# Refining a helical minibinder against a methyltransferase domain

The target is a methyltransferase domain-containing protein from the Parcubacteria group. Its binding site consists largely of loops and neighboring helices, mixing aromatic side chains, charges and exposed backbone.

Target sequence: MPTIVVSEQFLKPKDILITSGIAQGMRIADLGCGNGYIAKVAAQLVGPTGVVFAADVQRPILQQLERDAFSLGLSNIHTVWTDLEIVGATNIPPDSIDITCLVNVLFLSQHKELMVQEAIRLTKQGGKVLVVDWKRTSTPFGPLPDDRVDMRMIDEIATKLGLVKIDSFEAGTYHDAQVYQK

Starting binder, 71 residues: MSKLLRDIIYQNLFELILEAYEENGDLEAVKEVAEAADEFFRDGNSEIDKRYIASFKKMLELIEKEMEEEQ

Co-folded model of the target and the binder:
């Protein structure tokens, strides 16, 4: 019986998405999608009747994601080239997304409230915002601890903007996850 | 190159390593990304560049150890 020893140390897109409640047919937004590590897995989980909007400021990385999606036979990823710190710039309709993801993107922002506000704008009433980022504690790798996200600050922003935290969990050894509901 | 761009590139390369490892179990791809990361940051003189080089070396070490334990 070969057990694939899956590292519990690293975040796993499938696990965090399933824990947040992803299901077939859902509309997902991956804000700050990078290579599509989250977006590609989300696209597989929601299936051909669902859709993933993958937004990033890096145009070349979105072009690579489009090529990867083509190679994988995924037709339900829509890339969006935009600045996530400008509310409304995604042009994704408000109140249209089941789960909006901010994964490993908030530590890069000096205007975190604006990114959370955009995530909220996109999310349906009753929909979810998933935040995943590096733990603030010292880790053997990752960005500088001082650059990392204080989840208490994110909780304060989310509460101010009308979200309710419905879950929190560790996304591997080095990351924390928060699930908020609109 | 700005610090922000360095942080963005770091995160992009980190996710490539995780995809190569977690999705594909492909140690050679992990090594290739780690080498590319080393080459990219080696030209920088900042403490963040040195940190990111060390970071990828540590990730490779951990991944190699885990794959050996699976044998």
């Amino acid at each position: 019986m070969p057990t694939i020893v899956v590292s519990e140390q690293f975040l796993k897109p499938k696990d965090i998405l399933i824990t947040s409640g992803i299901a077939q047919g859902m509309r997902i937004a991956d804000l700050g999608c990078g290579n599509g590590y989250i977006a590609k897995v989300a696209a597989q989980l929601v299936g051909p009747t669902g859709v993933v909007f993958a937004a990033d400021v890096q145009r070349p990385i979105l072009q690579q994601l489009e090529r990867d999606a083509f190679s994988l036979g995924l037709s339900n990823i829509h890339t969006v080239w935009t600045d996530l710190e400008i509310v409304g710039a995604t042009n994704i309709p408000p109140d249209s997304i089941d789960i909006t993801c901010l994964v490993n993107v908030l530590f890069l922002s000096q205007h975190k409230e604006l990114m959370v506000q955009e995530a909220i704008r996109l999310t349906k009433q009753g929909g979810k915002v998933l935040v995943v980022d590096w733990k603030r504690t010292s880790t053997p790798f990752g960005p500088l601890p001082d650059d990392r996200v204080d989840m208490r600050m994110i909780d304060e922003i989310a509460t101010k903007l009308g979200l309710v935290k419905i879950d929190s969990f560790e996304a591997g050894t080095y990351h924390d996850a928060q699930v908020y509901q609109k | 190159m700005s610090k922000l761009l360095r942080d963005i590139i770091y995160q992009n390369l980190f996710e490539l390593i995780l995809e190569a490892y977690e999705e594909n179990g492909d140690l050679e791809a992990v090594k290739e990304v780690a080498e590319a990361a080393d080459e990219f940051f080696r030209d920088g003189n900042s403490e963040i560049d040195k940190r990111y080089i060390a970071s990828f070396k540590k990730m490779l070490e951990l991944i190699e150890k885990e794959m050996e334990e699976e044998q």

Every structure here is modelled, and every effect on binding comes from calculation rather than experiment. Each design makes replacements in the template, the best binder so far. Residues belong to the binder unless marked as the target's.

## The contact faces of helices 1 and 3

The first design combines Y52→K, M59→H and L62→K in helix 3. M59 rests on target F141, while Y52 grazes target G142 and P143, and L62 grazes target Q9, F10 and Y174. This variant is predicted to be a far weaker binder than the template. It has no reliable bound position, so new contacts are unknown; polar side chains may suit this largely nonpolar patch poorly.

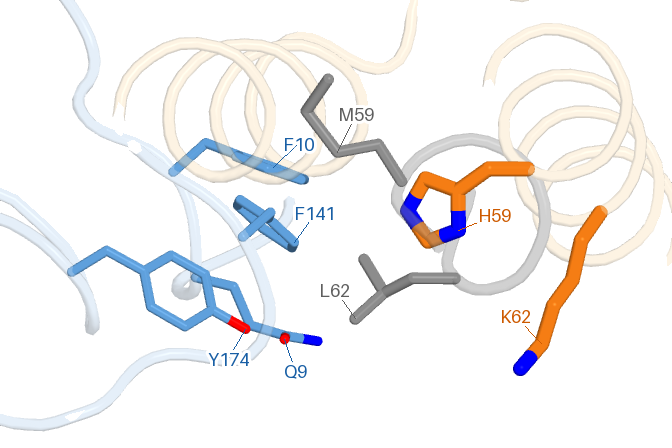
M59→H and L62→K overlaid on the template's pose near target F10 and F141, with old side chains gray, new ones orange and target residues blue. Throughout, dashed lines are the polar contacts of just the one model drawn; a bond that most other predictions lack is treated as absent in the text.

D7→M removes a negative charge near target D147, and S55→A trims a residue touching target F141. The prediction is a regression from the template. M7 reaches target F107, L108 and D147, and A55 keeps its partner, so the contacts do not explain the decline.

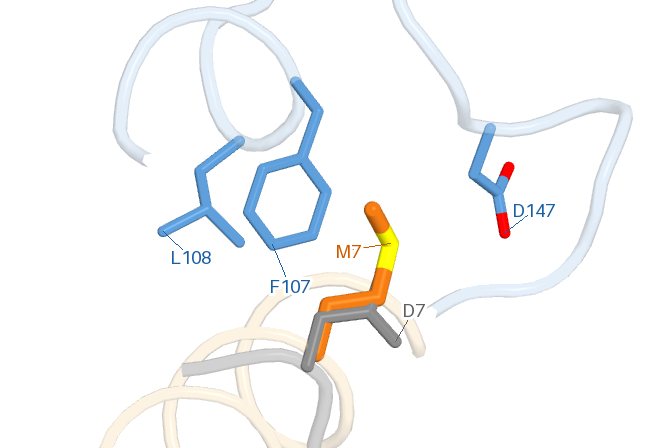
D7→M beside target F107, L108 and D147.

L18→F and E19→D alter two neighbors of target Y37. L18 also touches target F10, and E19 forms a salt bridge with target K40. Modelled binding strength seems much lower than for the template. D19 keeps the bridge, but F18 trades target F10 for target L11 and P13, and Q11 loses its hydrogen bond to target W134. The larger ring or shorter acid may displace helix 1.

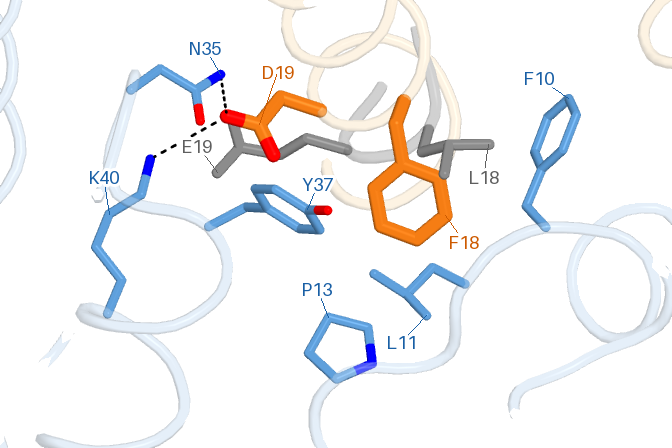
L18→F and E19→D among target F10, P13, Y37 and K40.

Next come E22→V, at a residue skimming target V6, S7, F10, K12 and Y37, and S55→I, against target F141. Predicted affinity comes out ahead of the template's. V22 settles against target K12, I55 meets target F141, and Y21 gains contacts with target V6 and S7, including a backbone hydrogen bond. Branched nonpolar side chains probably cover these surfaces better, though either replacement could be responsible. Both carry forward.

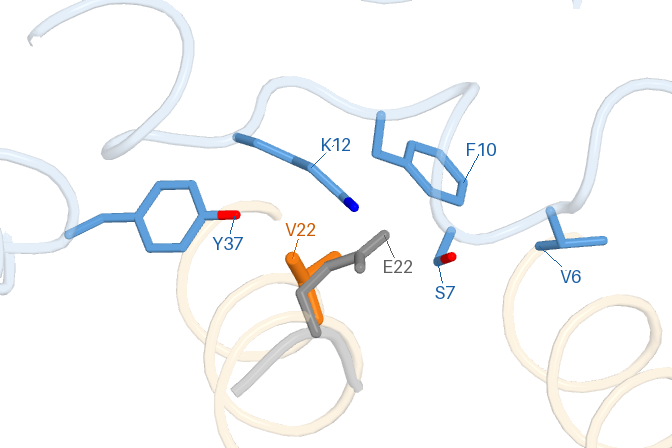
E22→V near target V6, S7, F10, K12 and Y37.

## Around target Y37 and the G142 loop

E15→Y and E66→I change residues touching target Y37 and V6, respectively. They accompany R51→D, whose arginine hydrogen-bonds to the backbone of target G142 and P143. The set is expected to be strongly detrimental to binding. Y15 reaches target V103 and N104, I66 adds target F10, and D51 loses the backbone bonds. Q11 again loses its bond to target W134. Aspartate cannot replace arginine as a donor, and Y15 may crowd helix 1.

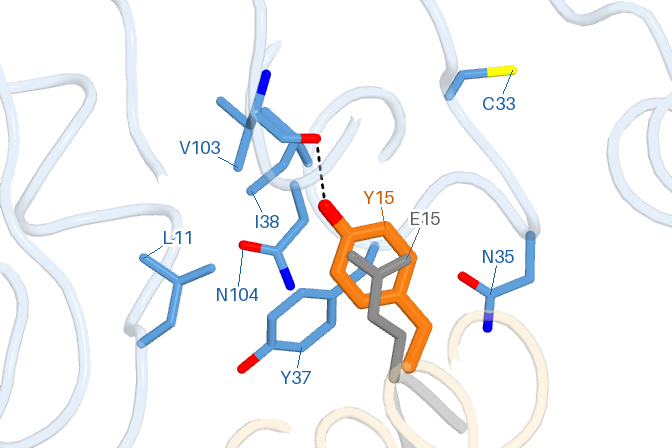
E15→Y among target N35, Y37, V103 and N104.

E15→N and L18→V shorten two residues lying against target Y37, with L18 also on target F10. The variant is modelled as about as effective a binder as the template, which stays. N15 hydrogen-bonds to target Y37, and V18 touches target P13 and Y37. Gains may offset losses, such as F14 leaving target F141.

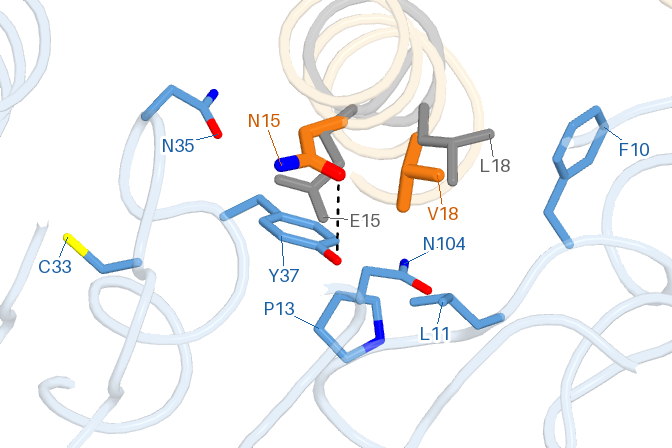
E15→N and L18→V near target F10, P13 and Y37.

D7→N, I8→V and R51→I change residues facing target D147, L108 and the G142 loop, respectively. Computed binding marks a step back from the template. N7 hydrogen-bonds to target D147 and V8 keeps its partner, but I51 only brushes target L144. Losing the bonds to the loop backbone plausibly outweighs any relief of charge repulsion.

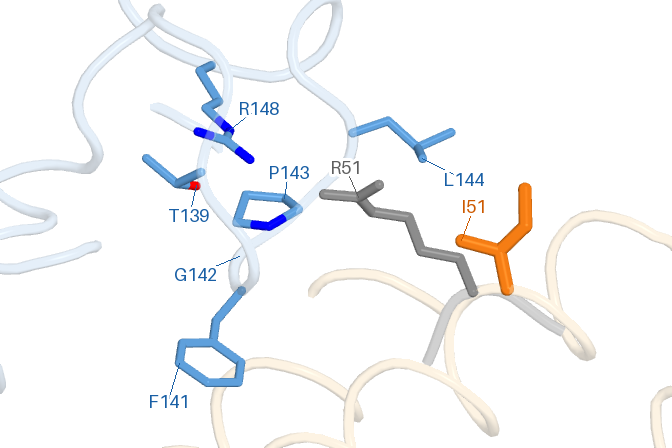
R51→I beside target G142, P143, L144 and R148.

## The rims near target L108 and V6

L4→Y, Y21→W and M59→F enlarge three contacts: L4 on target L108, Y21 on target V6 and S7, and M59 on target F10 and F141. Predicted binding strength appears lower than the template's. Those partners remain, but W21 lacks tyrosine's bond to the target S7 backbone, and R51 loses its bond to target P143. Extra bulk may not compensate for disturbed hydrogen bonding.

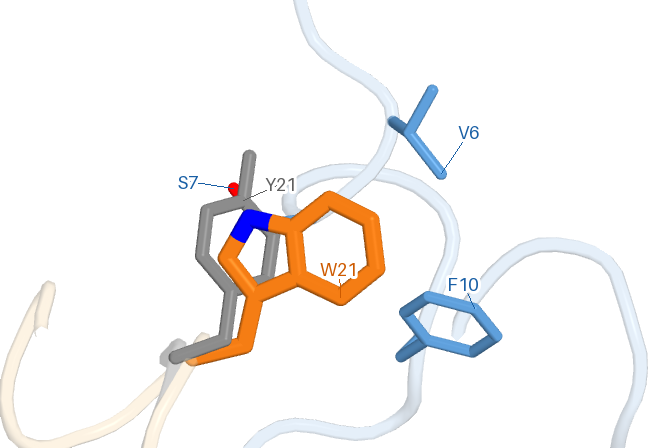
Y21→W with target V6, S7 and F10.

L4→F and D7→F put rings where leucine touches target L108 and aspartate sits near target D147. Computed affinity falls far behind the template's. F7 lies on target F107 and L108, but F4 finds no stable partner. Bonds from Q11 to target W134 and R51 to target G142 disappear, suggesting that the rings shift the binder's seating.

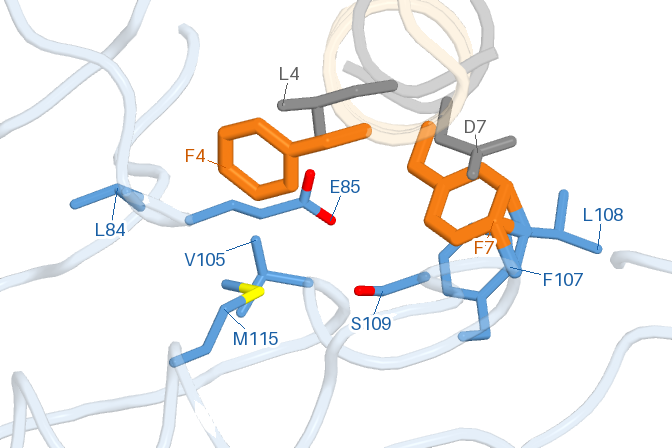
L4→F and D7→F near target F107 and L108, with the old binder overlaid on the new pose.

E23→D shortens a residue grazing target P13, Y37 and V41, while L62→R replaces a leucine against target V6 and F141. The pair is predicted to harm binding. D23 has no lasting contact, and R62 hydrogen-bonds to target Q9 but leaves target V6. Y21 also loses its bond to target S7. As with lysine earlier, charge may fit poorly at position 62.

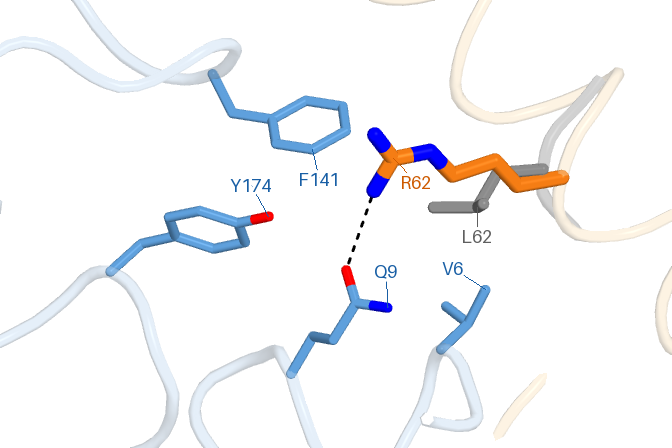
L62→R among target V6, Q9, F141 and Y174.

## The target loop from P140 to R148

Y10→F, E15→N and R51→Y come together. Y10 hydrogen-bonds to the target G142 backbone, E15 touches target Y37, and R51 holds the loop close to the like-charged target R148. This variant is predicted to be a stronger binder than the template. Binder F10 gives up its hydrogen bond but nestles against target W134, G142 and P143, while N15 stays on target Y37. Y51 preserves the backbone bonds, covers target P143 and L144, and hydrogen-bonds to target R148. Turning repulsion into a hydrogen bond is a plausible cause, although no replacement is tested alone. All three enter the template.

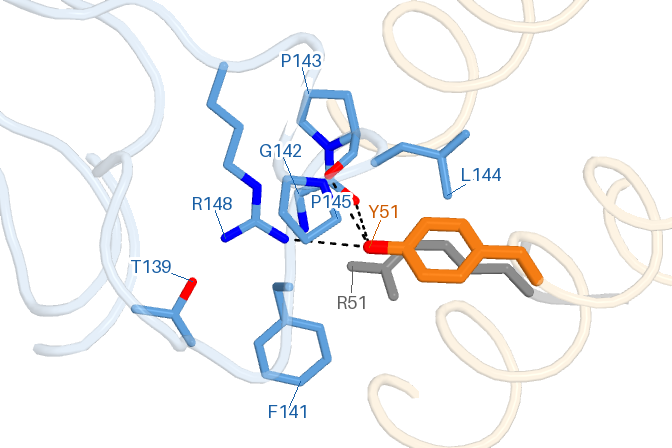
R51→Y against target G142, P143, L144 and R148.

Y51→N shortens that loop-binding tyrosine, and K58→I replaces a lysine lying along target P140 and F141. The modelled result is a regression from the template. N51 retains target G142 and L144 but loses target P143 and R148, while I58 touches only target F141. Asparagine is probably too short to span the loop.

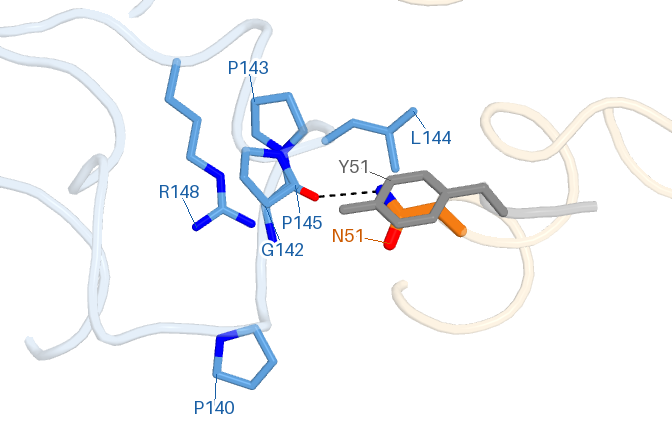
Y51→N beside target G142, P143, L144 and R148.

## Helix 1 along target Q58, N35 and Y37

I8→R changes a contact with target Q58 and L108, and L60→Y a residue with no steady partner. Expected binding strength seems roughly level with the template's, and neither is kept. R8 retains only target Q58 and Y60 stays unengaged, suggesting some tolerance at both positions.

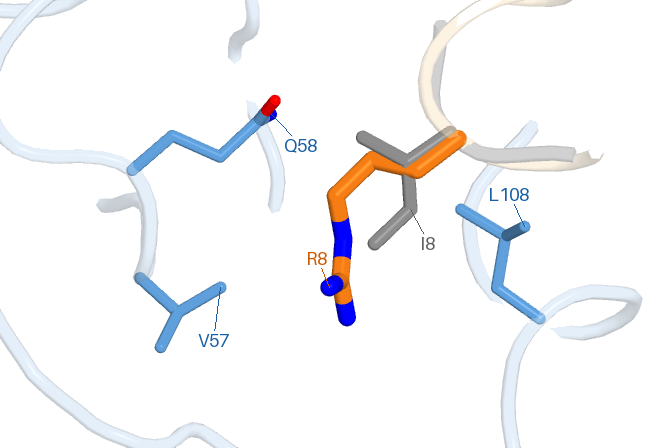
I8→R near target V57, Q58 and L108.

N12→G, E23→V and E66→W follow. N12 hydrogen-bonds to target Q58 and touches target I61, E23 skims the target Y37 region, and E66 meets target V6. Predicted affinity comes out behind the template's. W66 adds target V5 and V23 remains marginal, but G12 loses its partners. That loss, with glycine's tendency to loosen helices, may explain the decline.

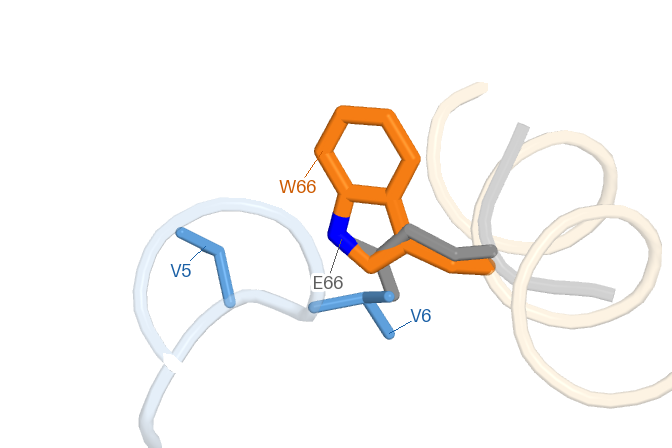
E66→W beside target V5 and V6.

L16→E alters a contact with target N35, and L18→V one with target F10 and Y37. The pair is computed to be about neutral for binding, so the template stands. V18 keeps its partners, while E16 scarcely reaches target N35. N12 loses its bond to target Q58, suggesting that this bond alone is not essential.

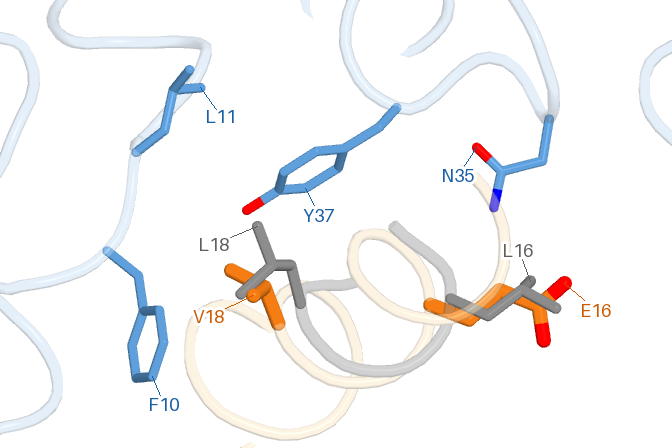
L16→E and L18→V near target F10, N35 and Y37.

L18→V, facing target F10 and Y37, now joins E23→V at the interface's edge and L27→M at a helix 2 position without a stable target contact. The variant is predicted to bind about as well as the template and is not adopted. V18 holds the same partners, V23 grazes target Y37 and M27 stays unengaged, consistent with little change.

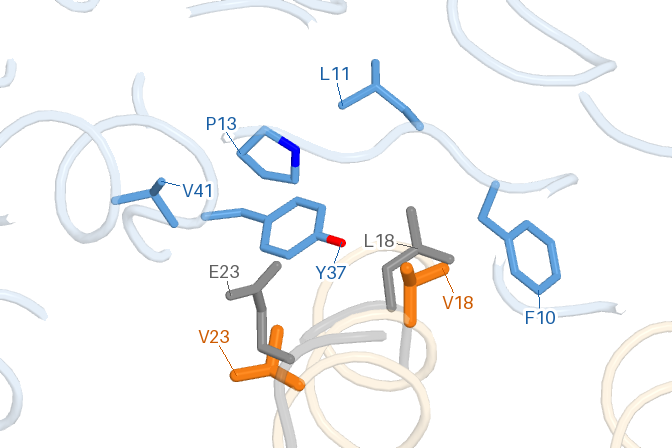
L18→V and E23→V near target F10, P13, Y37 and V41.

## The whole interface

The best design carries Y10→F, E15→N, E22→V, R51→Y and S55→I. It is predicted to bind better than the start, with a confidently modelled interface.

Final sequence: MSKLLRDIIFQNLFNLILEAYVENGDLEAVKEVAEAADEFFRDGNSEIDKYYIAIFKKMLELIEKEMEEEQ

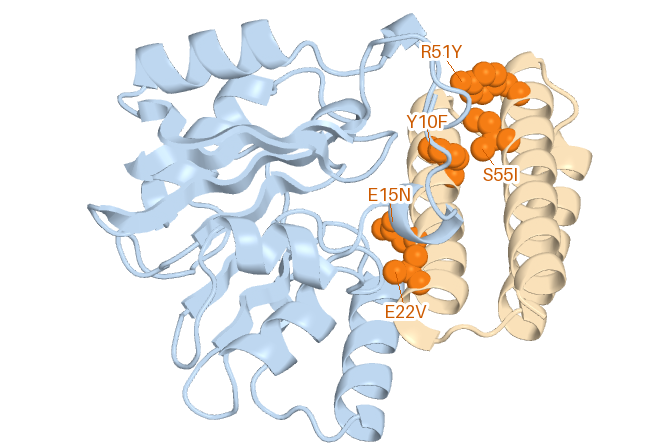
The final complex, with the target pale blue, the binder pale orange and changed side chains as orange spheres.

The predictions favor a nonpolar face over target F10, W134 and F141, built from phenylalanines at binder positions 10 and 14 together with L18, I55, M59 and L62. Y21 and V22 extend it along the target's N-terminal segment. Position 51 does best with a long hydrogen-bond donor that reaches the backbone of target G142 and P143, and tyrosine offers this without repelling target R148. Position 15 accepts asparagine, and position 18 accepts valine. The bond from Q11 to target W134 looks worth protecting, since designs that lose it have much weaker predicted binding.

The predictions disfavor designs with aromatic rings at positions 4, 15 or 18, short side chains at 51, positive charge at 62 or glycine at 12. Every design replacing D7 also fares worse, despite removing an apparent repulsion. Because replacements always come in groups, each of these preferences remains an inference.